# Reading a nanobody interface with YjbR

The starting design is a nanobody (VHH) that sits against the strands and loops of the YjbR protein from Algoriphagus, using all three CDR loops and part of its framework.

Target: MATLELFRSICMILPRVEEVKHFEIISFRVKKRVFATIDPKQDKASLKFSLEDQTTFGLIDKSMIYPVPNKWGKEGWTTVELKKVNIDLLKELLSTAYQTVITSEQG

Starting design: EVQLVESGGGLVQTGDSLRLSCAASGSDANPIVMAWFRQAPGKQRELVARVDLQLNPVYADFAKVRFTISRDTAKQTVYLQMSSLRPEDTAVYYCAVWQFGDEYWGQGTQVTVSS

Co-folded model of the target and the binder:
Amino acid sequence: MATLELFRSICMILPRVEEVKHFEIISFRVKKRVFATIDPKQDKASLKFSLEDQTTFGLIDKSMIYPVPNKWGKEGWTTVELKKVNIDLLKELLSTAYQTVITSEQG
Amino acid sequence: EVQLVESGGGLVQTGDSLRLSCAASGSDANPIVMAWFRQAPGKQRELVARVDLQLNPVYADFAKVRFTISRDTAKQTVYLQMSSLRPEDTAVYYCAVWQFGDEYWGQGTQVTVSS
């Protein structure tokens, strides 16, 4: 079951992750920056990637992994269809989003 | 910064309809989810309805039949059409916006439904 509980468990294993609830949408952040959100009633998540990773992951299946519409997608925000994604891929996606955020602004 | 401006509240009678609207503005406004909440005196604020960029709505159980949420993405405006209003719908109705970790709230508009 690619549910909120599974999604949460994958995120909370990562170091220093905090969970924040907004309405019924749950955000996971590190260094006070959100790397993933889940809307369990819509079976969708949004993950923050570099544009290269967004493109690469989208090549797996564009109906499963695709940019959030408009400005947010151009900044790397990427929709993941939770009914379509398998658990192993979801773990890779979440780890990549986490690393994107933890390493961004290390300049 | 995002500013939210609600309108359309008022005093109505049981059975009446009302249409609430809320426009999001500001240089940072790019709403992902737009929502309506309500809070009756002495009660917790509760979701009425929300809608995403793909126009997929989510309704609270009490709102599924009598209320309709809609959104004009070009105007950054969300609407709540309320029909068959009942005294228990009396509350302050709040517009809310979420955009990836940032949550914004309007000041609310009073809806009062008399018997």
């Amino acid at each position: 079951m690619a549910t909120l509980e599974l999604f949460r468990s994958i995120c909370m294993i990562l170091p220093r992750v905090e969970e924040v609830k907004h309405f019924e949408i749950i955000s996971f952040r590190v260094k006070k920056r959100v790397f993933a959100t889940i809307d369990p009633k819509q079976d969708k998540a949004s993950l923050k990637f570099s544009l290269e990773d967004q493109t690469t992951f989208g090549l797996i299946d564009k109906s499963m992994i695709y940019p959030v519409p408009n400005k947010w997608g151009k900044e790397g925000w990427t929709t993941v269809e939770l009914k379509k994604v398998n658990i192993d891929l979801l773990k890779e996606l979440l780890s990549t989003a986490y690393q994107t955020v933890i390493t961004s602004e290390q300049g | 910064e995002v500013q939210l401006v609600e309108s359309g509240g008022g005093l109505v009678q049981t059975g009446d309809s009302l249409r609430l609207s809320c426009a999001a503005s500001g240089s940072d406004a790019n709403p992902i989810v737009m929502a309506w909440f309500r809070q009756a005196p002495g009660k917790q604020r509760e979701l009425v309805a929300r809608v995403d960029l793909q126009l997929n709505p989510v309704y609270a159980d009490f709102a599924k039949v009598r209320f309709t949420i809609s959104r004009d993405t070009a105007k950054q405006t969300v609407y709540l059409q309320m029909s068959s209003l009942r005294p228990e719908d009396t509350a302050v109705y709040y517009c809310a916006v979420w955009q990836f970790g940032d949550e914004y709230w309007g000041q609310g508009t009073q809806v009062t439904v008399s018997s």

Residues are numbered sequentially along each chain, not by an antibody scheme. CDR3 and the framework surround the target's Phe23, while CDR1 and CDR3 meet at its helical Trp72. CDR2 makes polar contacts with the target's Glu24, Asp39, Gln42 and Lys44.

All structures and outcomes here are computed rather than measured, and real binding may differ. Each design alters the working design, meaning the best nanobody so far.

## 1. L53R

Leu53 in CDR2 only grazes the target's Val68, Pro69 and Asn70. Does L53R hurt or help binding?

Prediction: It hurts badly.

No reliable pose emerges, so contacts cannot explain the loss. A long, positive side chain may be unwelcome on this lysine-rich face. The starting design stays.

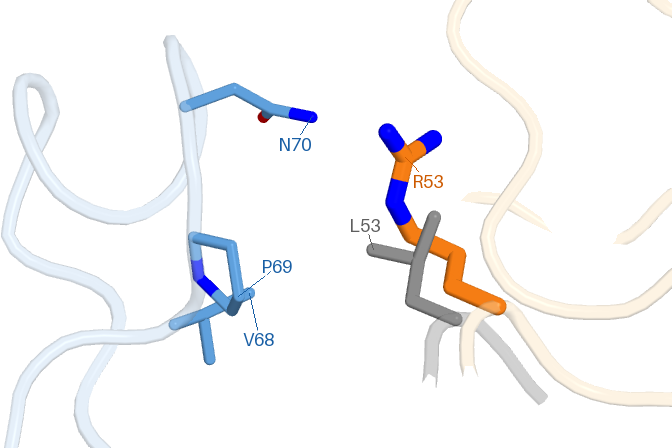
L53R beside target Val68, Pro69 and Asn70, with the old side chain gray, the new one orange and target residues blue. Throughout, dashed lines are the polar contacts of just the one model drawn; the text counts only contacts that most of the models share.

## 2. N30D/F100Y

Asn30 in CDR1 rests on the target's Lys71 and Trp72, with a backbone hydrogen bond to the latter. Phe100 in CDR3 lies against target Ser46, Val68, Trp72 and Trp77. What does N30D/F100Y mean for binding?

Prediction: Enhanced binding.

Asp30 adds hydrogen bonds to the target's Asn70 and Lys71 backbone. Tyr100 keeps both tryptophan contacts, trades Val68 for Thr37 and hydrogen-bonds to Ser46. Either substitution could explain the gain, and both enter the working design.

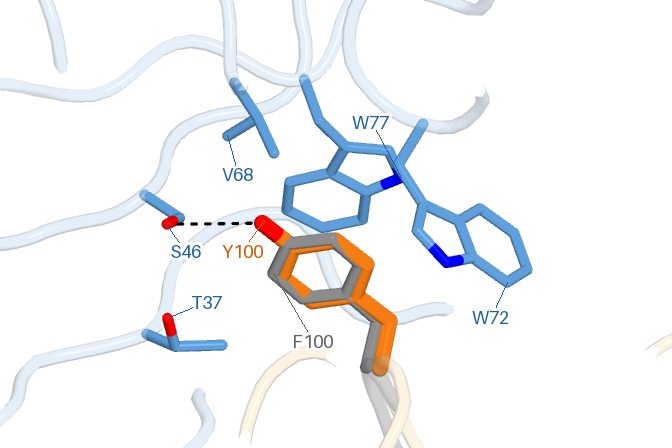
F100Y among target Thr37, Ser46, Val68, Trp72 and Trp77.

## 3. S27H

Ser27 in CDR1 scarcely reaches the target's Lys71. Is the S27H variant a poorer binder than the working design?

Prediction: No, it is about equivalent.

Histidine makes just as little contact, suggesting that this position lies outside the useful interface. Ser27 stays.

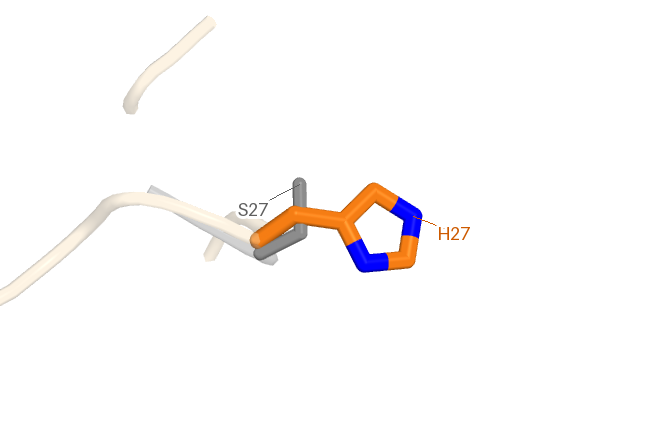
S27H, with no target residue near enough to be drawn.

## 4. A35M/L53S

Ala35 in CDR1 touches the target's Phe23, and Leu53 now rests on its Pro69 and Asn70. Is A35M/L53S harmful or helpful to the complex?

Prediction: Harmful.

Met35 still meets Phe23, but Ser53 hardly reaches its neighbours, and the binder's Val33 loses target Ile25. Lost packing at 53 or crowding at 35 could be responsible. Neither substitution is kept.

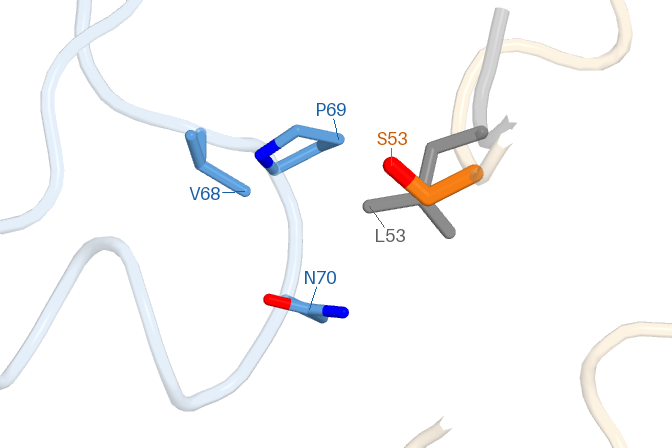
L53S near target Val68, Pro69 and Asn70.

## 5. G101E

Gly101 in CDR3 makes only glancing contact with the target's His22 and Val34. If built, would the G101E variant outbind the working design?

Prediction: Most likely, yes.

Glu101 lies along the target's Arg33 and Val34, forming a salt bridge with the arginine and a hydrogen bond to the valine's backbone. These new contacts apparently outweigh two backbone hydrogen bonds lost in CDR1. G101E is carried forward.

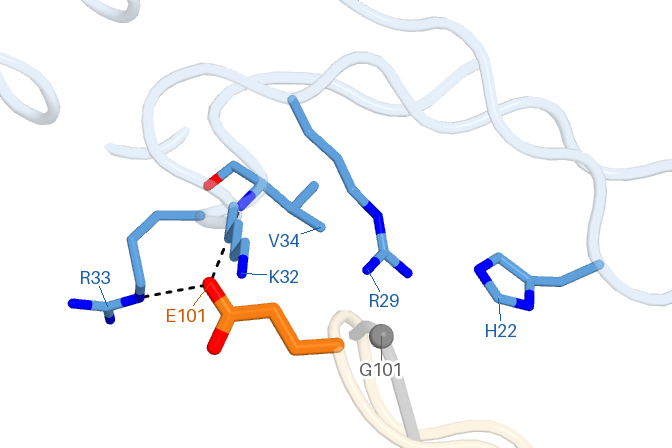
G101E with target His22, Arg29, Lys32, Arg33 and Val34.

## 6. I32V/Y100F

Ile32 in CDR1 leans on the target's Trp72. Tyr100 contacts target Thr37, Trp72 and Trp77 and hydrogen-bonds to Ser46. Does I32V/Y100F hurt or help binding?

Prediction: Neither.

Val32 still reaches Trp72. Phe100 loses Thr37 and the hydrogen bond but holds both tryptophans, so the ring probably matters more than the hydroxyl. The working design is unchanged.

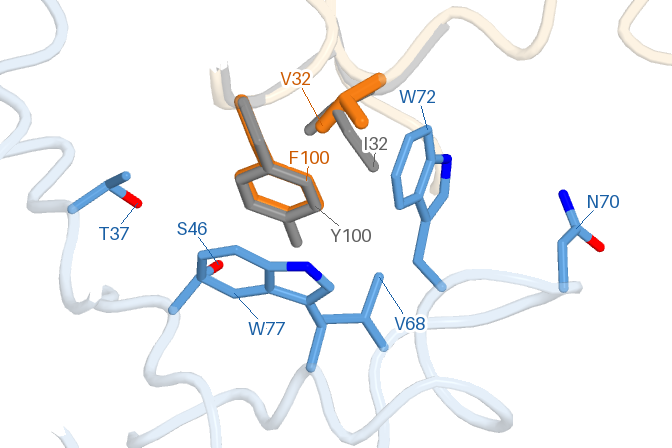
I32V/Y100F with target Thr37, Ser46, Val68, Asn70, Trp72 and Trp77.

## 7. L53R/Q54R

In CDR2, Leu53 sits against the target's Pro69, and Gln54 hydrogen-bonds to its Lys44. What is the binding consequence of L53R/Q54R?

Prediction: Greatly reduced binding.

Arg53 finds a hydrogen bond to the Pro69 backbone, but Arg54 puts positive charge beside Lys44. Repulsion is plausible, although L53R alone was already predicted to be very damaging, so Arg54's share is uncertain. Both are dropped.

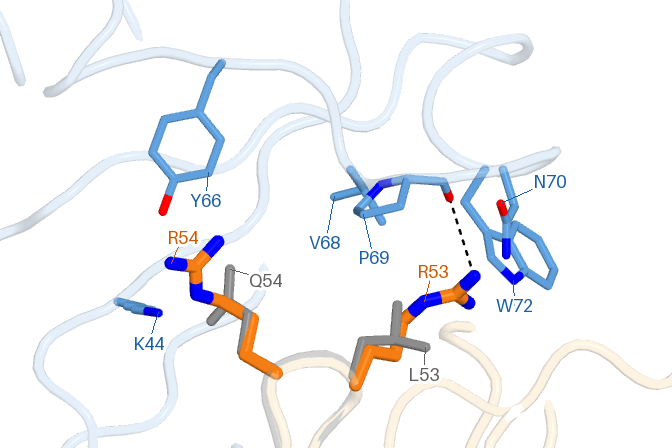
L53R/Q54R with target Lys44, Tyr66, Val68, Pro69, Asn70 and Trp72.

## 8. Y100H/E101L

Tyr100 nestles against the target's Trp72 and Trp77, while Glu101 pairs with its Arg33. Is the Y100H/E101L variant a poorer binder than the working design?

Prediction: Yes, a much poorer one.

His100 has no stable contact with the target. Leu101 lies against target Arg29 and Lys32 but cannot form a salt bridge. Aromatic packing and a charge pair vanish together, and either loss could matter. Tyr100 and Glu101 remain.

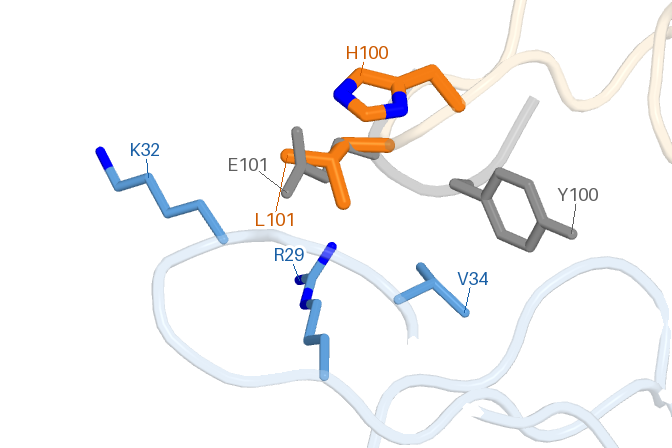
Y100H/E101L near target Arg29, Lys32 and Val34, with the old binder laid onto the new pose.

## 9. D30Q

Asp30 hydrogen-bonds to the target's Asn70, rests on Asn70, Lys71 and Trp72, and makes a backbone hydrogen bond to Trp72. Is D30Q harmful or helpful to the complex?

Prediction: Roughly neutral.

Gln30 lets go of Asn70 but preserves the other contacts, so neither that link nor the negative charge seems essential. Asp30 is retained.

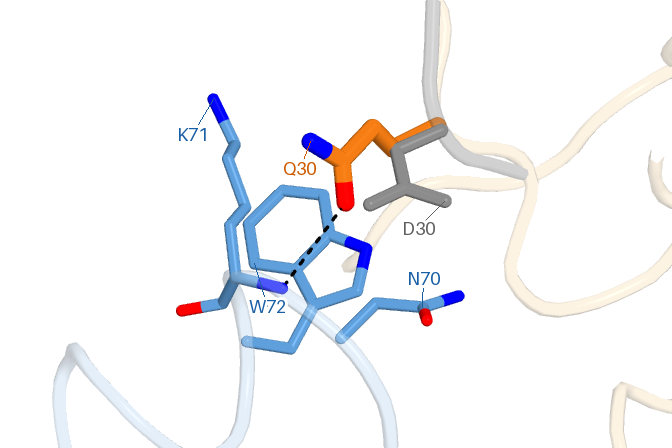
D30Q beside target Asn70, Lys71 and Trp72.

## 10. R50H

Arg50 in CDR2 forms salt bridges with the target's Glu24 and Asp39. Would the R50H variant beat the working design at binding?

Prediction: Probably not; it would fall short.

His50 only brushes this acidic patch. Shorter and mostly uncharged, it presumably cannot replace arginine's reach and charge. Arg50 stays.

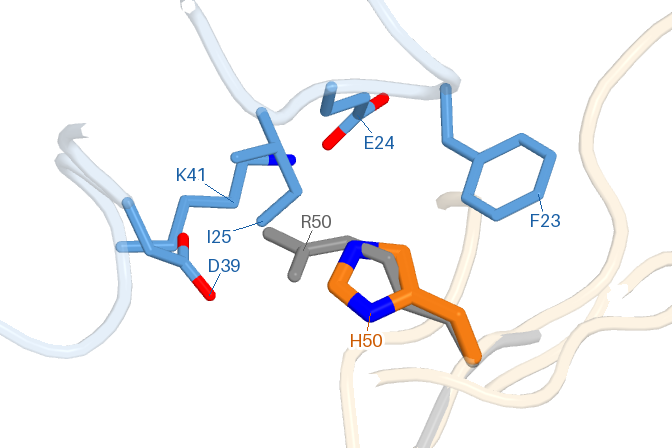
R50H with target Phe23, Glu24, Ile25, Asp39 and Lys41.

## 11. D28E/E103P

Asp28 in CDR1 lightly touches the target's Lys71. Glu103 in CDR3 hydrogen-bonds to its His22 and lies against Phe23. Does D28E/E103P hurt or help binding?

Prediction: It hurts severely.

The variant has no dependable pose to inspect. Proline would remove the hydrogen-bonding side chain and might distort CDR3, but a contribution from D28E cannot be excluded. Neither is adopted.

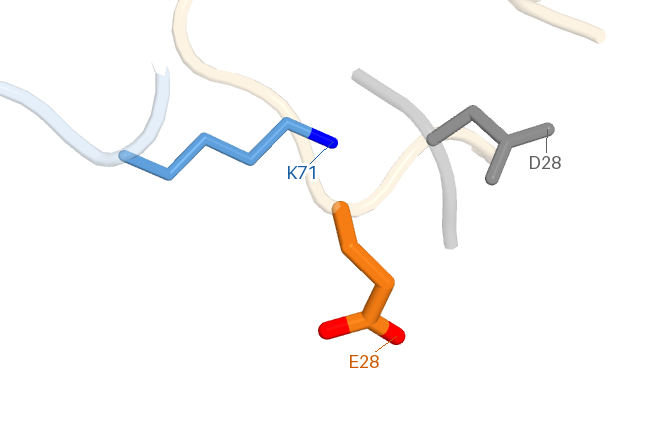
D28E near target Lys71, with the variant laid onto the earlier design's pose.

## 12. W98H

Trp98 in CDR3 spans the target's His22, Phe23, Ile25 and Thr37. How does W98H affect binding?

Prediction: Binding is sharply reduced.

His98 keeps only Phe23. The smaller, more polar ring likely leaves much of this patch uncovered. Trp98 stays.

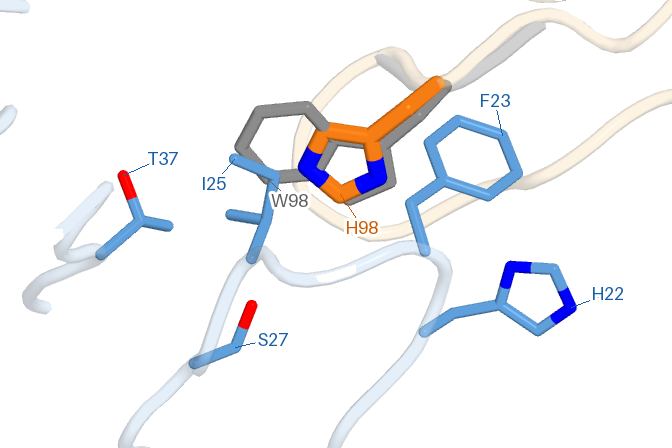
W98H with target His22, Phe23, Ile25, Ser27 and Thr37.

## 13. A96Y

Ala96 in CDR3 touches the target's Phe23. Is the A96Y variant a poorer binder than the working design?

Prediction: No, the two are comparable.

Tyr96 contacts the same residue, while a little packing is lost elsewhere. The extra bulk seems to fit without finding new partners. Ala96 is retained.

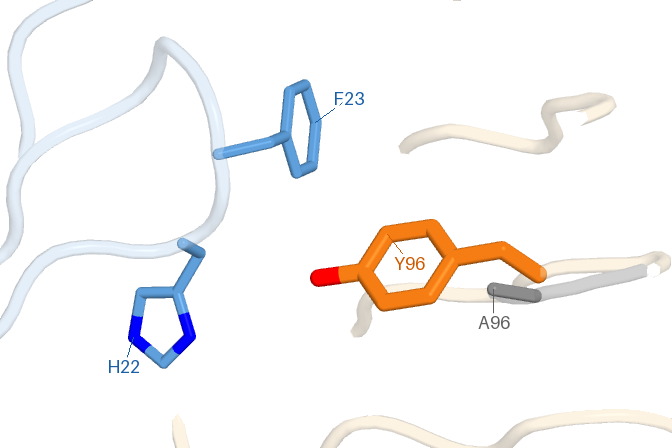
A96Y beside target His22 and Phe23.

## 14. I32V

Ile32 rests against the target's Trp72. Is I32V on its own harmful or helpful?

Prediction: Neither; roughly neutral.

Valine maintains the contact with one carbon fewer, suggesting that either branched, nonpolar side chain will serve. Ile32 stays.

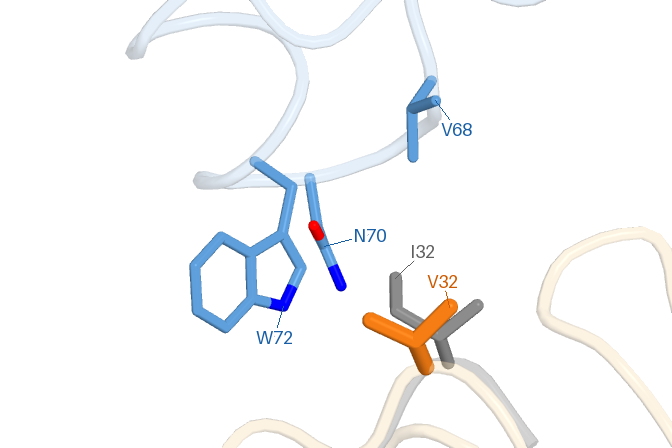
I32V near target Val68, Asn70 and Trp72.

## 15. Q54D

Gln54 offers a neutral hydrogen-bonding partner to the target's Lys44. If built, would the Q54D variant outbind the working design?

Prediction: Most likely, yes.

Asp54 turns that link into a salt bridge, and several contacts shift elsewhere. Complementary charge is the likely benefit, consistent with the like-charge encounter of Arg54 earlier. Q54D joins the working design.

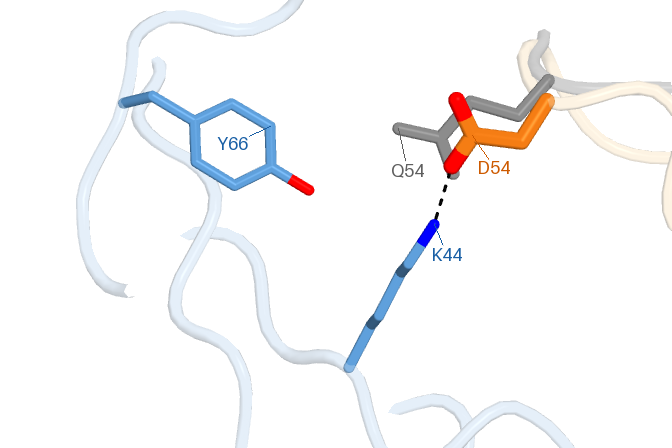
Q54D beside target Lys44 and Tyr66.

## 16. Y100R

Tyr100 sits among the target's Thr37, Ser46, Trp72 and Trp77. Does Y100R hurt or help binding?

Prediction: It hurts greatly.

Of those partners, Arg100 keeps only Trp72. It gains a salt bridge with target Glu75 but also approaches the positive Arg33. One new charge pair apparently cannot make up for the lost ring and the repulsion. Tyr100 stays.

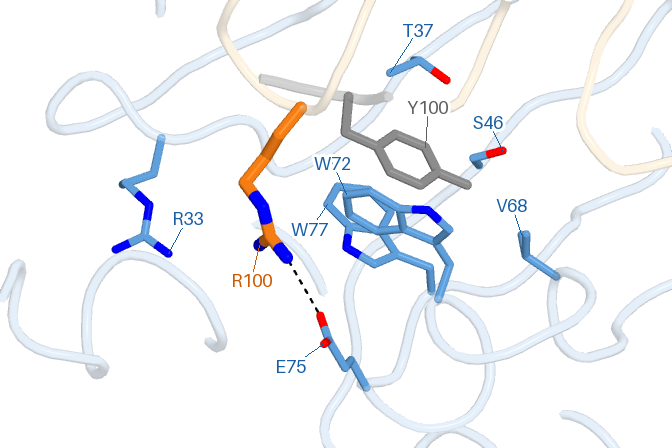
Y100R with target Arg33, Thr37, Ser46, Val68, Trp72, Glu75 and Trp77.

## What this target wants

The best design overall carries N30D/Q54D/F100Y/G101E. It is predicted to bind far better than the starting design, with a confidently modelled interface.

Final design: EVQLVESGGGLVQTGDSLRLSCAASGSDADPIVMAWFRQAPGKQRELVARVDLDLNPVYADFAKVRFTISRDTAKQTVYLQMSSLRPEDTAVYYCAVWQYEDEYWGQGTQVTVSS

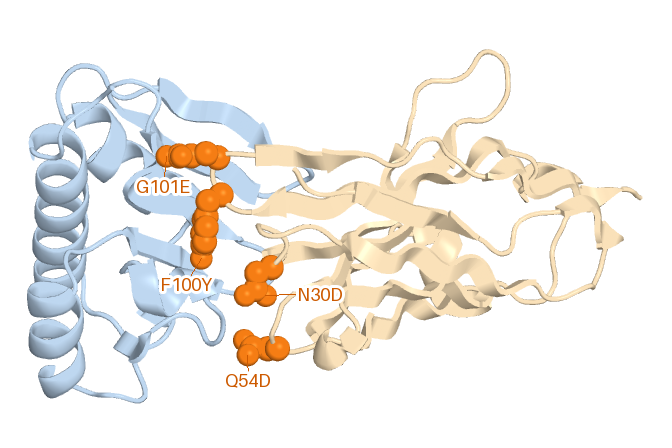
The whole final complex, with the target pale blue, the binder pale orange and side chains that differ from the start as orange spheres.

The predictions favor two large aromatic anchors in CDR3: Trp98 over the patch around the target's Phe23, and tyrosine or phenylalanine at 100 against its Trp72 and Trp77. Around these they favor matched charges, with binder Arg50 facing Glu24 and Asp39, Asp54 facing Lys44, and Glu101 facing Arg33. Leu53 is best left beside the target's Pro69, while binder positions 27, 30, 32 and 96 tolerate the alternatives tried.

The predictions argue against arginine at 53 or 100 and histidine at 50 or 98. Arg54, Pro103, His100 and Leu101 also warrant caution, as do Met35, Ser53 and Glu28, though each appears only in a paired substitution that leaves its own effect uncertain.